A nanobody against a Brevundimonas head-tail joining protein

A tryptophan on a strand of the Brevundimonas head-tail joining protein offered its broad ring to the starting nanobody, which gathered framework and loop side chains around it. Elsewhere in the site, a target isoleucine and lysine met the binder's CDR1 and CDR3 loops. All structures and binding outcomes here were estimated by computation, and none was measured.

Target: MAGLSERRARILASVYRTFGEAATWTPIAGGSAVPATVRRVVGEAVLNWGESEAVVPTLTLRVRVSEVASPSEGDLVTFGADLIRLIAEPRLEPLGLEWLCEAKASAT

Starting nanobody: EVQLVESGGGLVQTGDSLRLSCAASGSSFELDLWAWFRQAPGKQRELVARVLGDDSINYADFAKVRFTISRDTAKQTVYLQMSSLRPEDTAVYYCAVALFTRKYWGQGTQVTVSS

In silico complex, binder last:
Amino acid sequence: MAGLSERRARILASVYRTFGEAATWTPIAGGSAVPATVRRVVGEAVLNWGESEAVVPTLTLRVRVSEVASPSEGDLVTFGADLIRLIAEPRLEPLGLEWLCEAKASAT
Amino acid sequence: EVQLVESGGGLVQTGDSLRLSCAASGSSFELDLWAWFRQAPGKQRELVARVLGDDSINYADFAKVRFTISRDTAKQTVYLQMSSLRPEDTAVYYCAVALFTRKYWGQGTQVTVSS
């Protein structure tokens, strides 16, 4: 049987087959755009400003490290007609298999 | 990096009106939340008004009748129209915005209302 690391990778591949979307990842630094399967995760965050709280919508892009090795703030991710841009430096999730990328729709 | 510049504060008399402006720069994205807060000497900073990206608006109770928040998304600018000002409105007024989970604050603009 494959080790734990290999099993986690196979499970992740199944998740991407089911919930991933085809996209094109264009580095802000330049270079060739790459195809990638990306998961768009919509959520909400509670912002606490002393006695005031607000709920704001959030969008996180998840992409496997094997597909995009060095994502950066400002990268453009295109899903058909939808233009999505990274708004902060990506973070690795704890297992190091996926990038977590805060993102927002681009104006055009 | 988002930077905020407030303007429009000053010294006015009871009953006067003022319009505060806050221009955001350094972001090519629409901000998710725009707000005005105020802090009088010796008091906690308190919400005055906020507007979200879907244009929903919330006001503090003291502001509901006399103050109006608005924004111009093309200019990335938020306004606070203050009417019927009272000495109790004397405070430093701060612009605040959010992009995703990050919060940004202006340096504040002083509003002083004399009796």

Numbering is sequential along each chain, not by an antibody scheme. Every swap was made in the binder, and each mutant was built from and compared with the incumbent, the best design so far.

Glu30Ile + Ala96Gly changed a glutamate whose backbone hydrogen-bonded to target Lys104 and an alanine resting on target Trp49. Computed binding went down. No reliable pose emerged, though glycine may have loosened the binder beside the tryptophan.

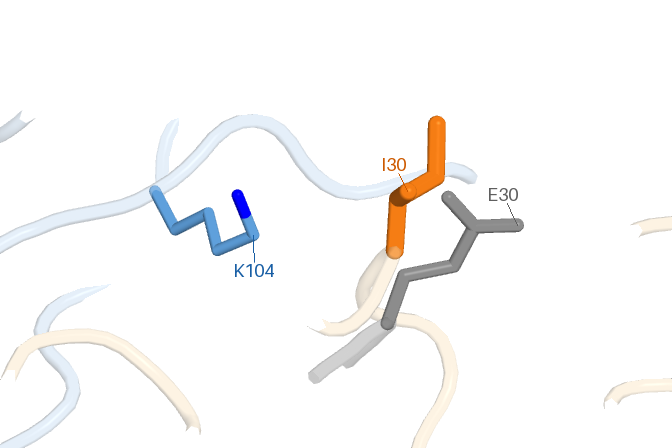
Glu30Ile beside target Lys104, with the old side chain gray, the new one orange and the target blue. Only one of the repeated predictions is pictured each time, with dashes for its possible hydrogen bonds; the text counts only contacts that most of the models share.

Leu99Phe + Phe100Tyr altered two CDR3 residues that shared target Ile87, the first also touching Lys104 and the second Thr58, Leu59 and Glu102. The mutant was predicted to bind worse. Its placement was uncertain; the larger side chains may have crowded this patch.

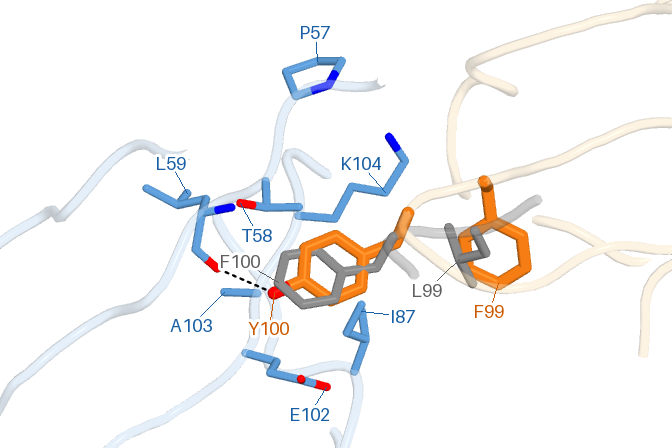
Leu99Phe and Phe100Tyr near target Thr58, Ile87, Glu102 and Lys104.

Phe29Val + Val97Lys replaced a ring lying against target Arg85, Ile87 and Lys104, and a valine grazing target Trp49. This was a far poorer predicted binder. It had no convincing pose, perhaps because a charge sat badly so near the tryptophan.

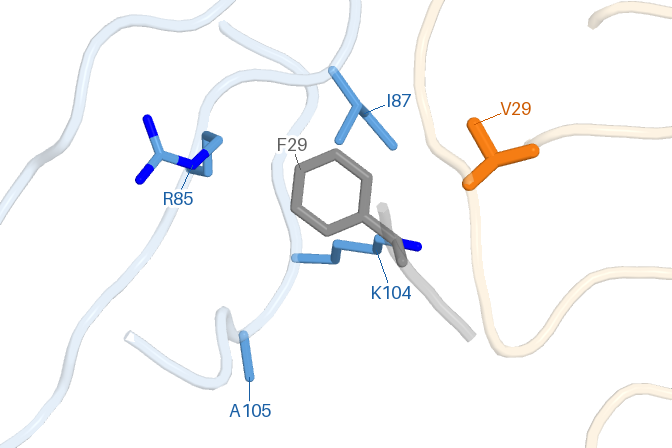
Phe29Val among target Arg85, Ile87, Lys104 and Ala105.

In Ala96Arg + Lys103Phe, both old residues touched target Trp49, and the lysine hydrogen-bonded to the backbone of target Asn48. Computed binding fell sharply. New contacts could not be trusted, but arginine in an alanine's space was a plausible obstacle.

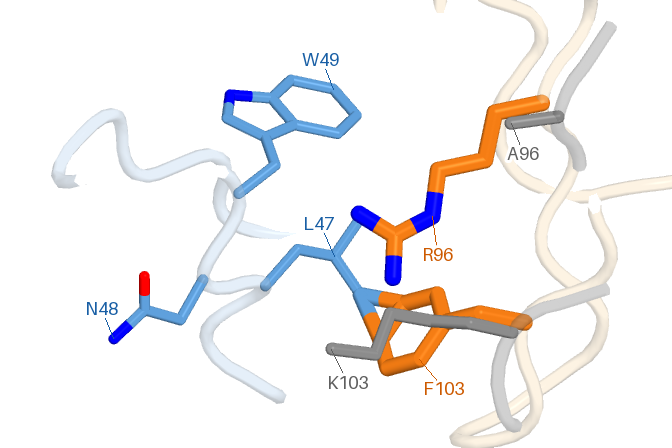
Ala96Arg and Lys103Phe by target Leu47, Asn48 and Trp49.

Phe29Glu + Arg50Gln + Ala98Val + Phe100Met changed both rings on target Ile87, an arginine touching target Glu53 and Ala54, and an alanine brushing target Leu47 and Trp49. The set was predicted to be tolerated, without displacing the incumbent. Binder Glu29 formed a salt bridge with target Arg85 and binder Val98 packed more fully, while the glutamine made little contact and the methionine missed target Leu59. Gains and losses probably cancelled.

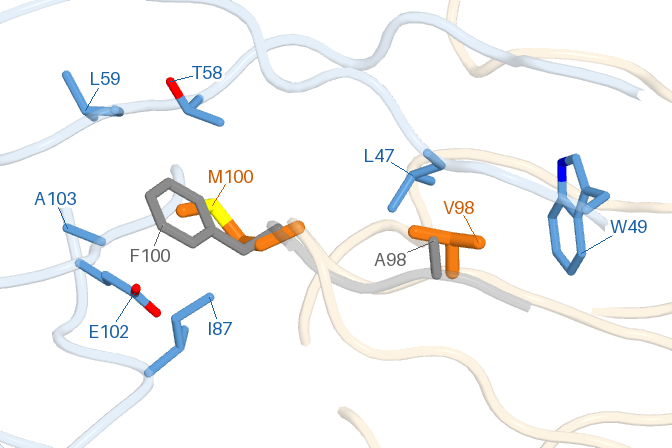
Ala98Val and Phe100Met with target Leu47, Trp49, Thr58 and Ile87.

Arg50Tyr + Phe100Leu exchanged the arginine bonded to the backbone of target Glu53 and the ring covering target Thr58, Leu59, Ile87 and Glu102. Predicted to bind better, this mutant became the incumbent. Tyrosine kept the hydrogen bond, leucine kept target Thr58 and Ile87, and binder Arg102 moved its salt bridge from target Glu102 to Glu73. A smaller hydrophobe may have let CDR3 settle, although neither swap was tested alone.

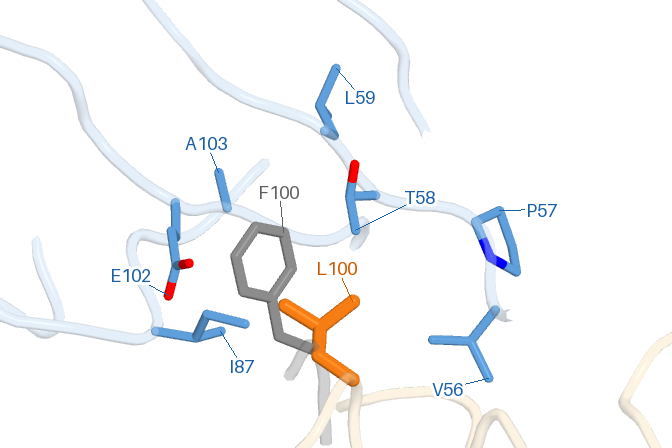
Phe100Leu near target Thr58, Leu59, Ile87 and Glu102.

Ala96Ile + Lys103Leu again changed two neighbors of target Trp49, the lysine also reaching target Leu47 and Asn48. Computed binding held level, and the incumbent stayed. Leucine preserved the packing without the hydrogen bond, and isoleucine found no lasting contact, suggesting that the bond and the alanine's contact were dispensable.

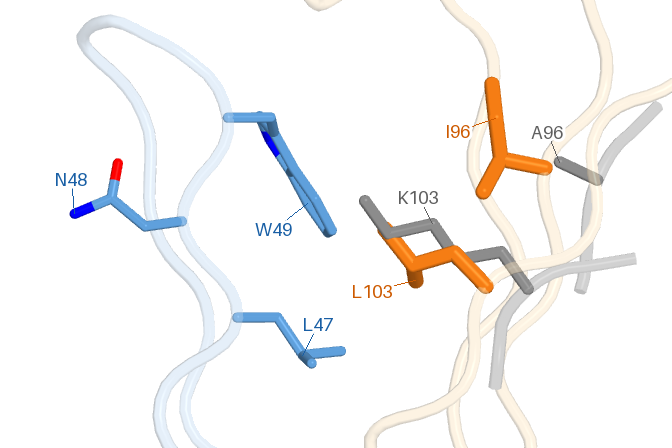
Ala96Ile and Lys103Leu by target Leu47, Asn48 and Trp49.

Phe29Asn + Leu33Tyr + Leu99Ser + Lys103Leu involved binder positions 29 and 99, on target Lys104, and 33 and 103, on target Trp49. By the model, the mutant was much less likely to bind. It lacked a dependable pose; small polar groups may have covered the target lysine's hydrocarbon stem poorly.

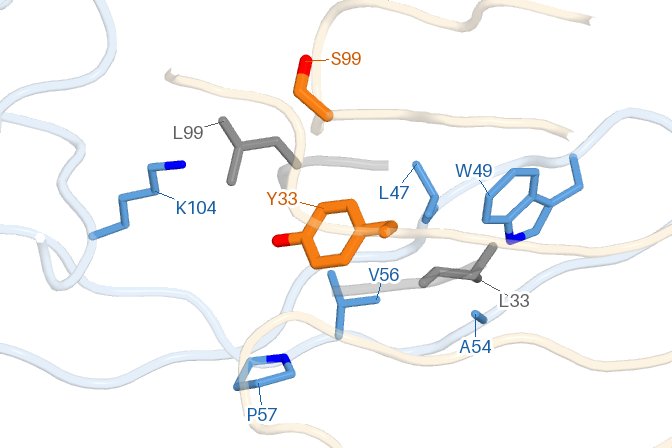
Leu33Tyr and Leu99Ser with target Trp49, Val56 and Lys104.

Leu99Lys + Lys103Leu replaced the leucine against target Lys104 and the lysine against target Leu47 and Trp49. The pair was predicted to be severely damaging. No clear pose resulted, but since Lys103Leu had been tolerated earlier, repulsion between binder Lys99 and target Lys104 seemed the likelier cause.

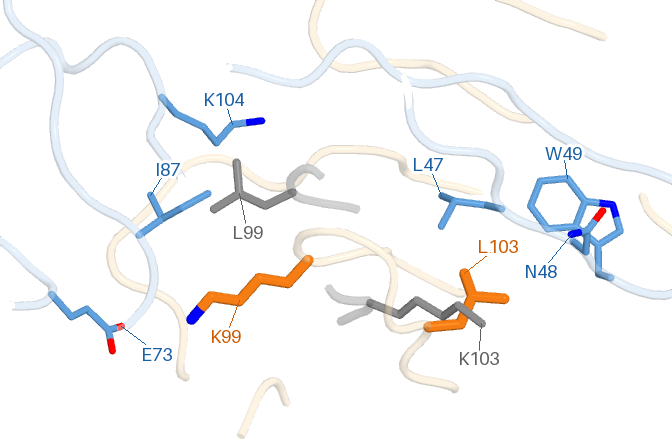
Leu99Lys and Lys103Leu with target Trp49, Ile87 and Lys104.

Phe29Val + Lys103Thr shortened the ring on target Arg85, Ile87 and Lys104, and the lysine along target Leu47 to Trp49. Computed binding went up, and both swaps were carried forward. Valine kept the ring's partners and added target Ala105, threonine hydrogen-bonded to target Trp49, and the backbone of binder Glu30 traded target Lys104 for the backbone of Ala105. The smaller valine may have let the backbones meet. In hindsight, Val97Lys had probably caused the earlier setback with Phe29Val.

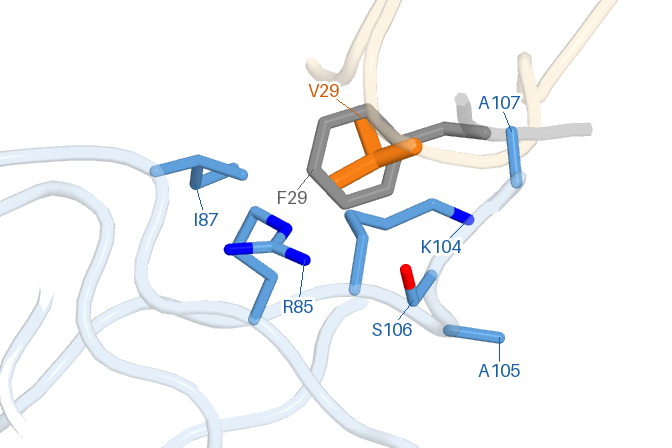
Phe29Val among target Arg85, Ile87, Lys104 and Ala105.

Ser28Thr + Glu30Pro + Ala98Asp + Leu100Ser changed two residues paired with the target backbone at Ala107 and Ala105, an alanine grazing target Leu47, and the leucine on target Thr58, Ile87 and Glu102. The mutant was predicted to bind far worse. Its geometry was unresolved, but proline lacks a backbone hydrogen to donate, and aspartate and serine suit hydrophobic surfaces poorly.

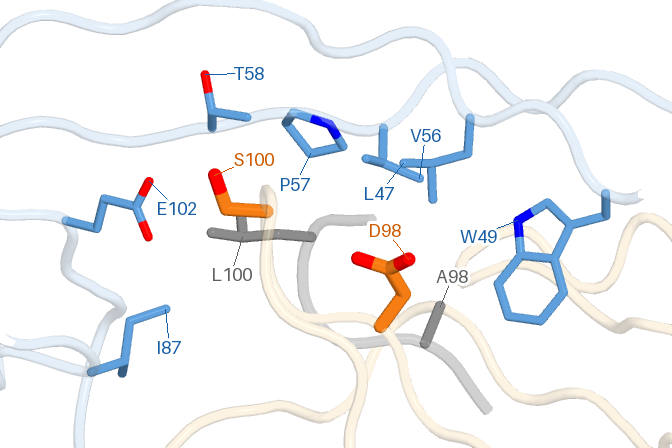
Ala98Asp and Leu100Ser near target Leu47, Trp49, Thr58 and Ile87.

Val29Met + Tyr50Asp + Leu52Arg + Leu99His altered both aliphatic residues shared by target Ile87 and Lys104, the tyrosine on target Trp49 and Ala54, and a leucine skimming target Val55 and Val56. Computed binding dropped steeply. No credible pose was found; new charges facing nonpolar residues may have contributed.

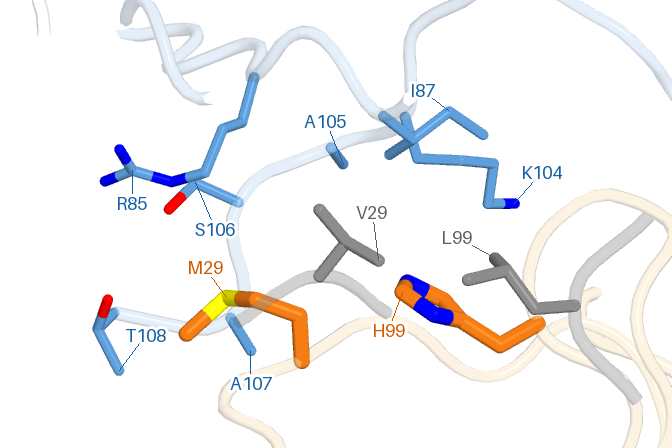
Val29Met and Leu99His, laid onto the incumbent's pose, near target Arg85, Ile87 and Lys104.

Ser28Phe + Val29Tyr + Asp32Glu + Leu100Ile replaced the serine bonded to target Ala107, two residues on target Ile87, and the aspartate salt-bridged to target Lys104. The result was a much poorer predicted binder. Two rings may have overfilled the CDR1 contact, though there was no firm pose to show it.

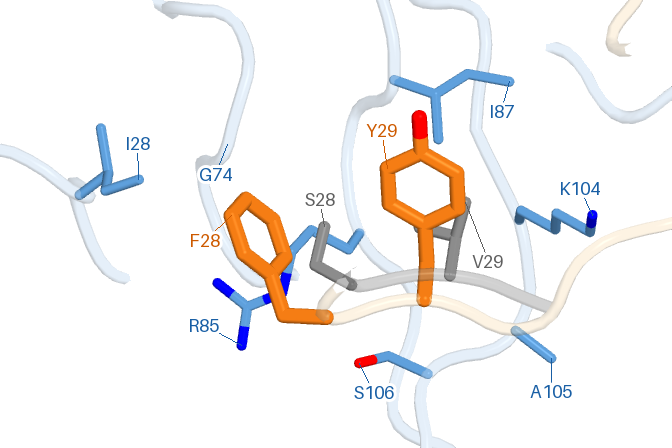
Ser28Phe and Val29Tyr near target Arg85, Ile87 and Lys104.

Ser28Thr + Thr101Trp changed that same serine and a threonine lightly touching target Ala45, Val46 and Leu47. Binding became far less likely, by the model. The complex was ill defined, possibly because the new indole had no room.

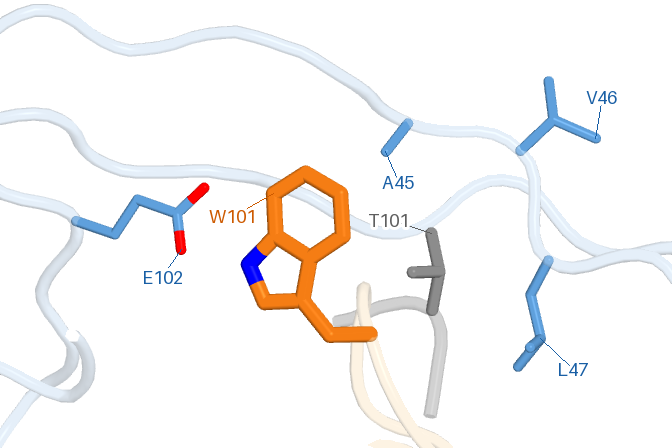
Thr101Trp, laid onto the incumbent's pose, by target Ala45, Val46 and Leu47.

Ser28Thr + Glu30Ile swapped the backbone partners of target Ala107 and Ala105. It was predicted to be tolerated, and the incumbent remained. Both backbone bonds survived, threonine added contacts with target Arg85 and Ser106, and isoleucine lay against target Ser106 and Ala107. Why these additions brought no gain was unclear, but the result pointed to Thr101Trp as the previous mutant's problem.

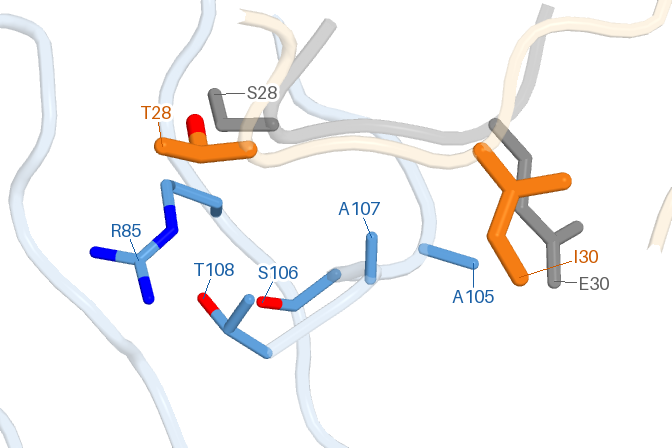
Ser28Thr and Glu30Ile beside target Arg85, Ala105, Ser106 and Ala107.

Ser28Val + Leu52Trp enlarged the serine at target Ala107 and the leucine at the edge of target Val55 and Val56. The swaps were predicted to be highly damaging. With no trustworthy pose, crowding by the new tryptophan remained a guess.

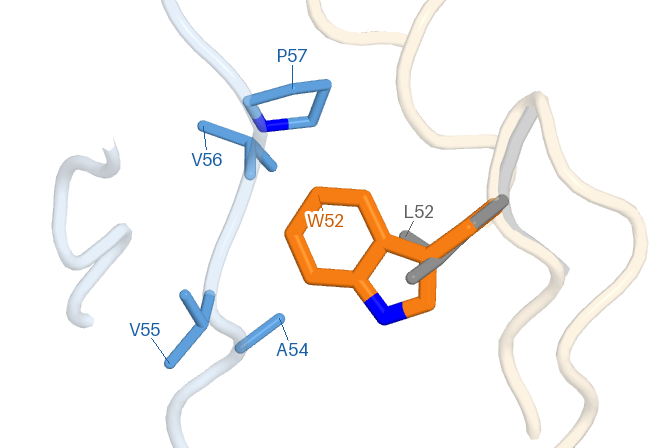
Leu52Trp, laid onto the incumbent's pose, by target Ala54, Val55 and Val56.

Ser28Thr + Glu30Ile + Tyr50Arg + Asn58Tyr changed the partners of target Ala107 and Ala105, the tyrosine on target Trp49 and Ala54, and an asparagine without a stable contact. The mutant was predicted to bind better and became the incumbent. CDR1 kept its backbone pairing, the restored arginine lay on target Trp49 and hydrogen-bonded to target Ser52, and the new tyrosine leaned on that serine. Because the CDR1 pair alone had been neutral, the two CDR2 swaps probably made the difference, though their shares could not be separated.

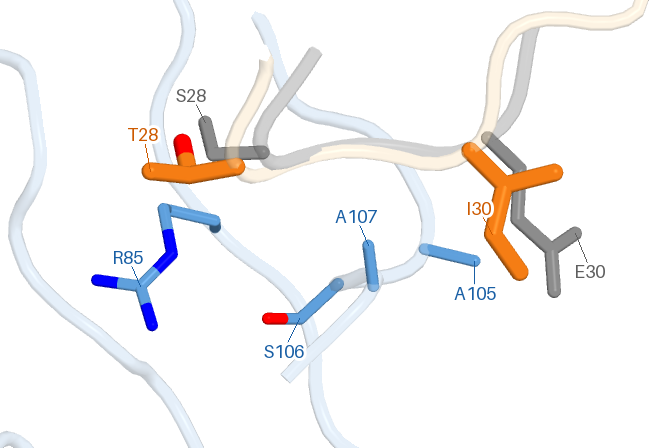
Ser28Thr and Glu30Ile with target Arg85, Ala105, Ser106 and Ala107.

That mutant was the best overall, differing from the start by Ser28Thr + Phe29Val + Glu30Ile + Asn58Tyr + Phe100Leu + Lys103Thr. It was predicted to bind far better than the starting nanobody, with moderate confidence in its modelled interface.

Final nanobody: EVQLVESGGGLVQTGDSLRLSCAASGSTVILDLWAWFRQAPGKQRELVARVLGDDSIYYADFAKVRFTISRDTAKQTVYLQMSSLRPEDTAVYYCAVALLTRTYWGQGTQVTVSS

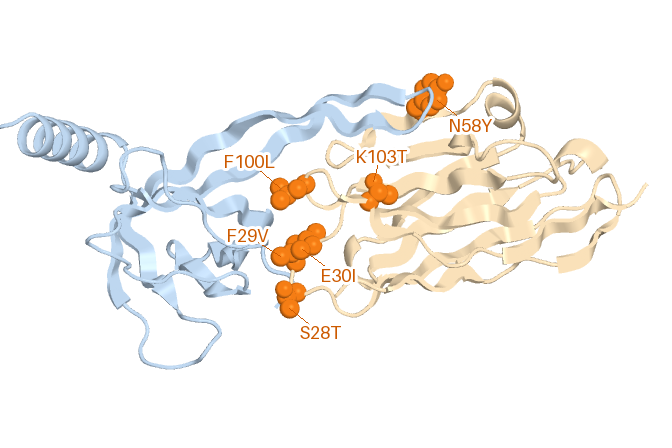
The whole final complex, target pale blue and binder pale orange, with side chains that differ from the start as orange spheres.

Around target Ile87 and Lys104, the predictions favored aliphatic side chains in the binder, namely Val29, Leu99 and Leu100, with Asp32 supplying a salt bridge. They favored backbone pairing between binder positions 28 and 30 and target Ala107 and Ala105. Target Trp49 was best surrounded by the binder's nonpolar Ala35, Phe37 and Ala98 and a short hydrogen-bonding Thr103, while binder Arg50 and Tyr58 engaged target Ser52. What they disfavored was inferred from combined swaps: charged or polar replacements for the binder's Leu99, serine at 100, proline at 30, new charges at 96 to 98, and bulky rings at 28, 52 or 101.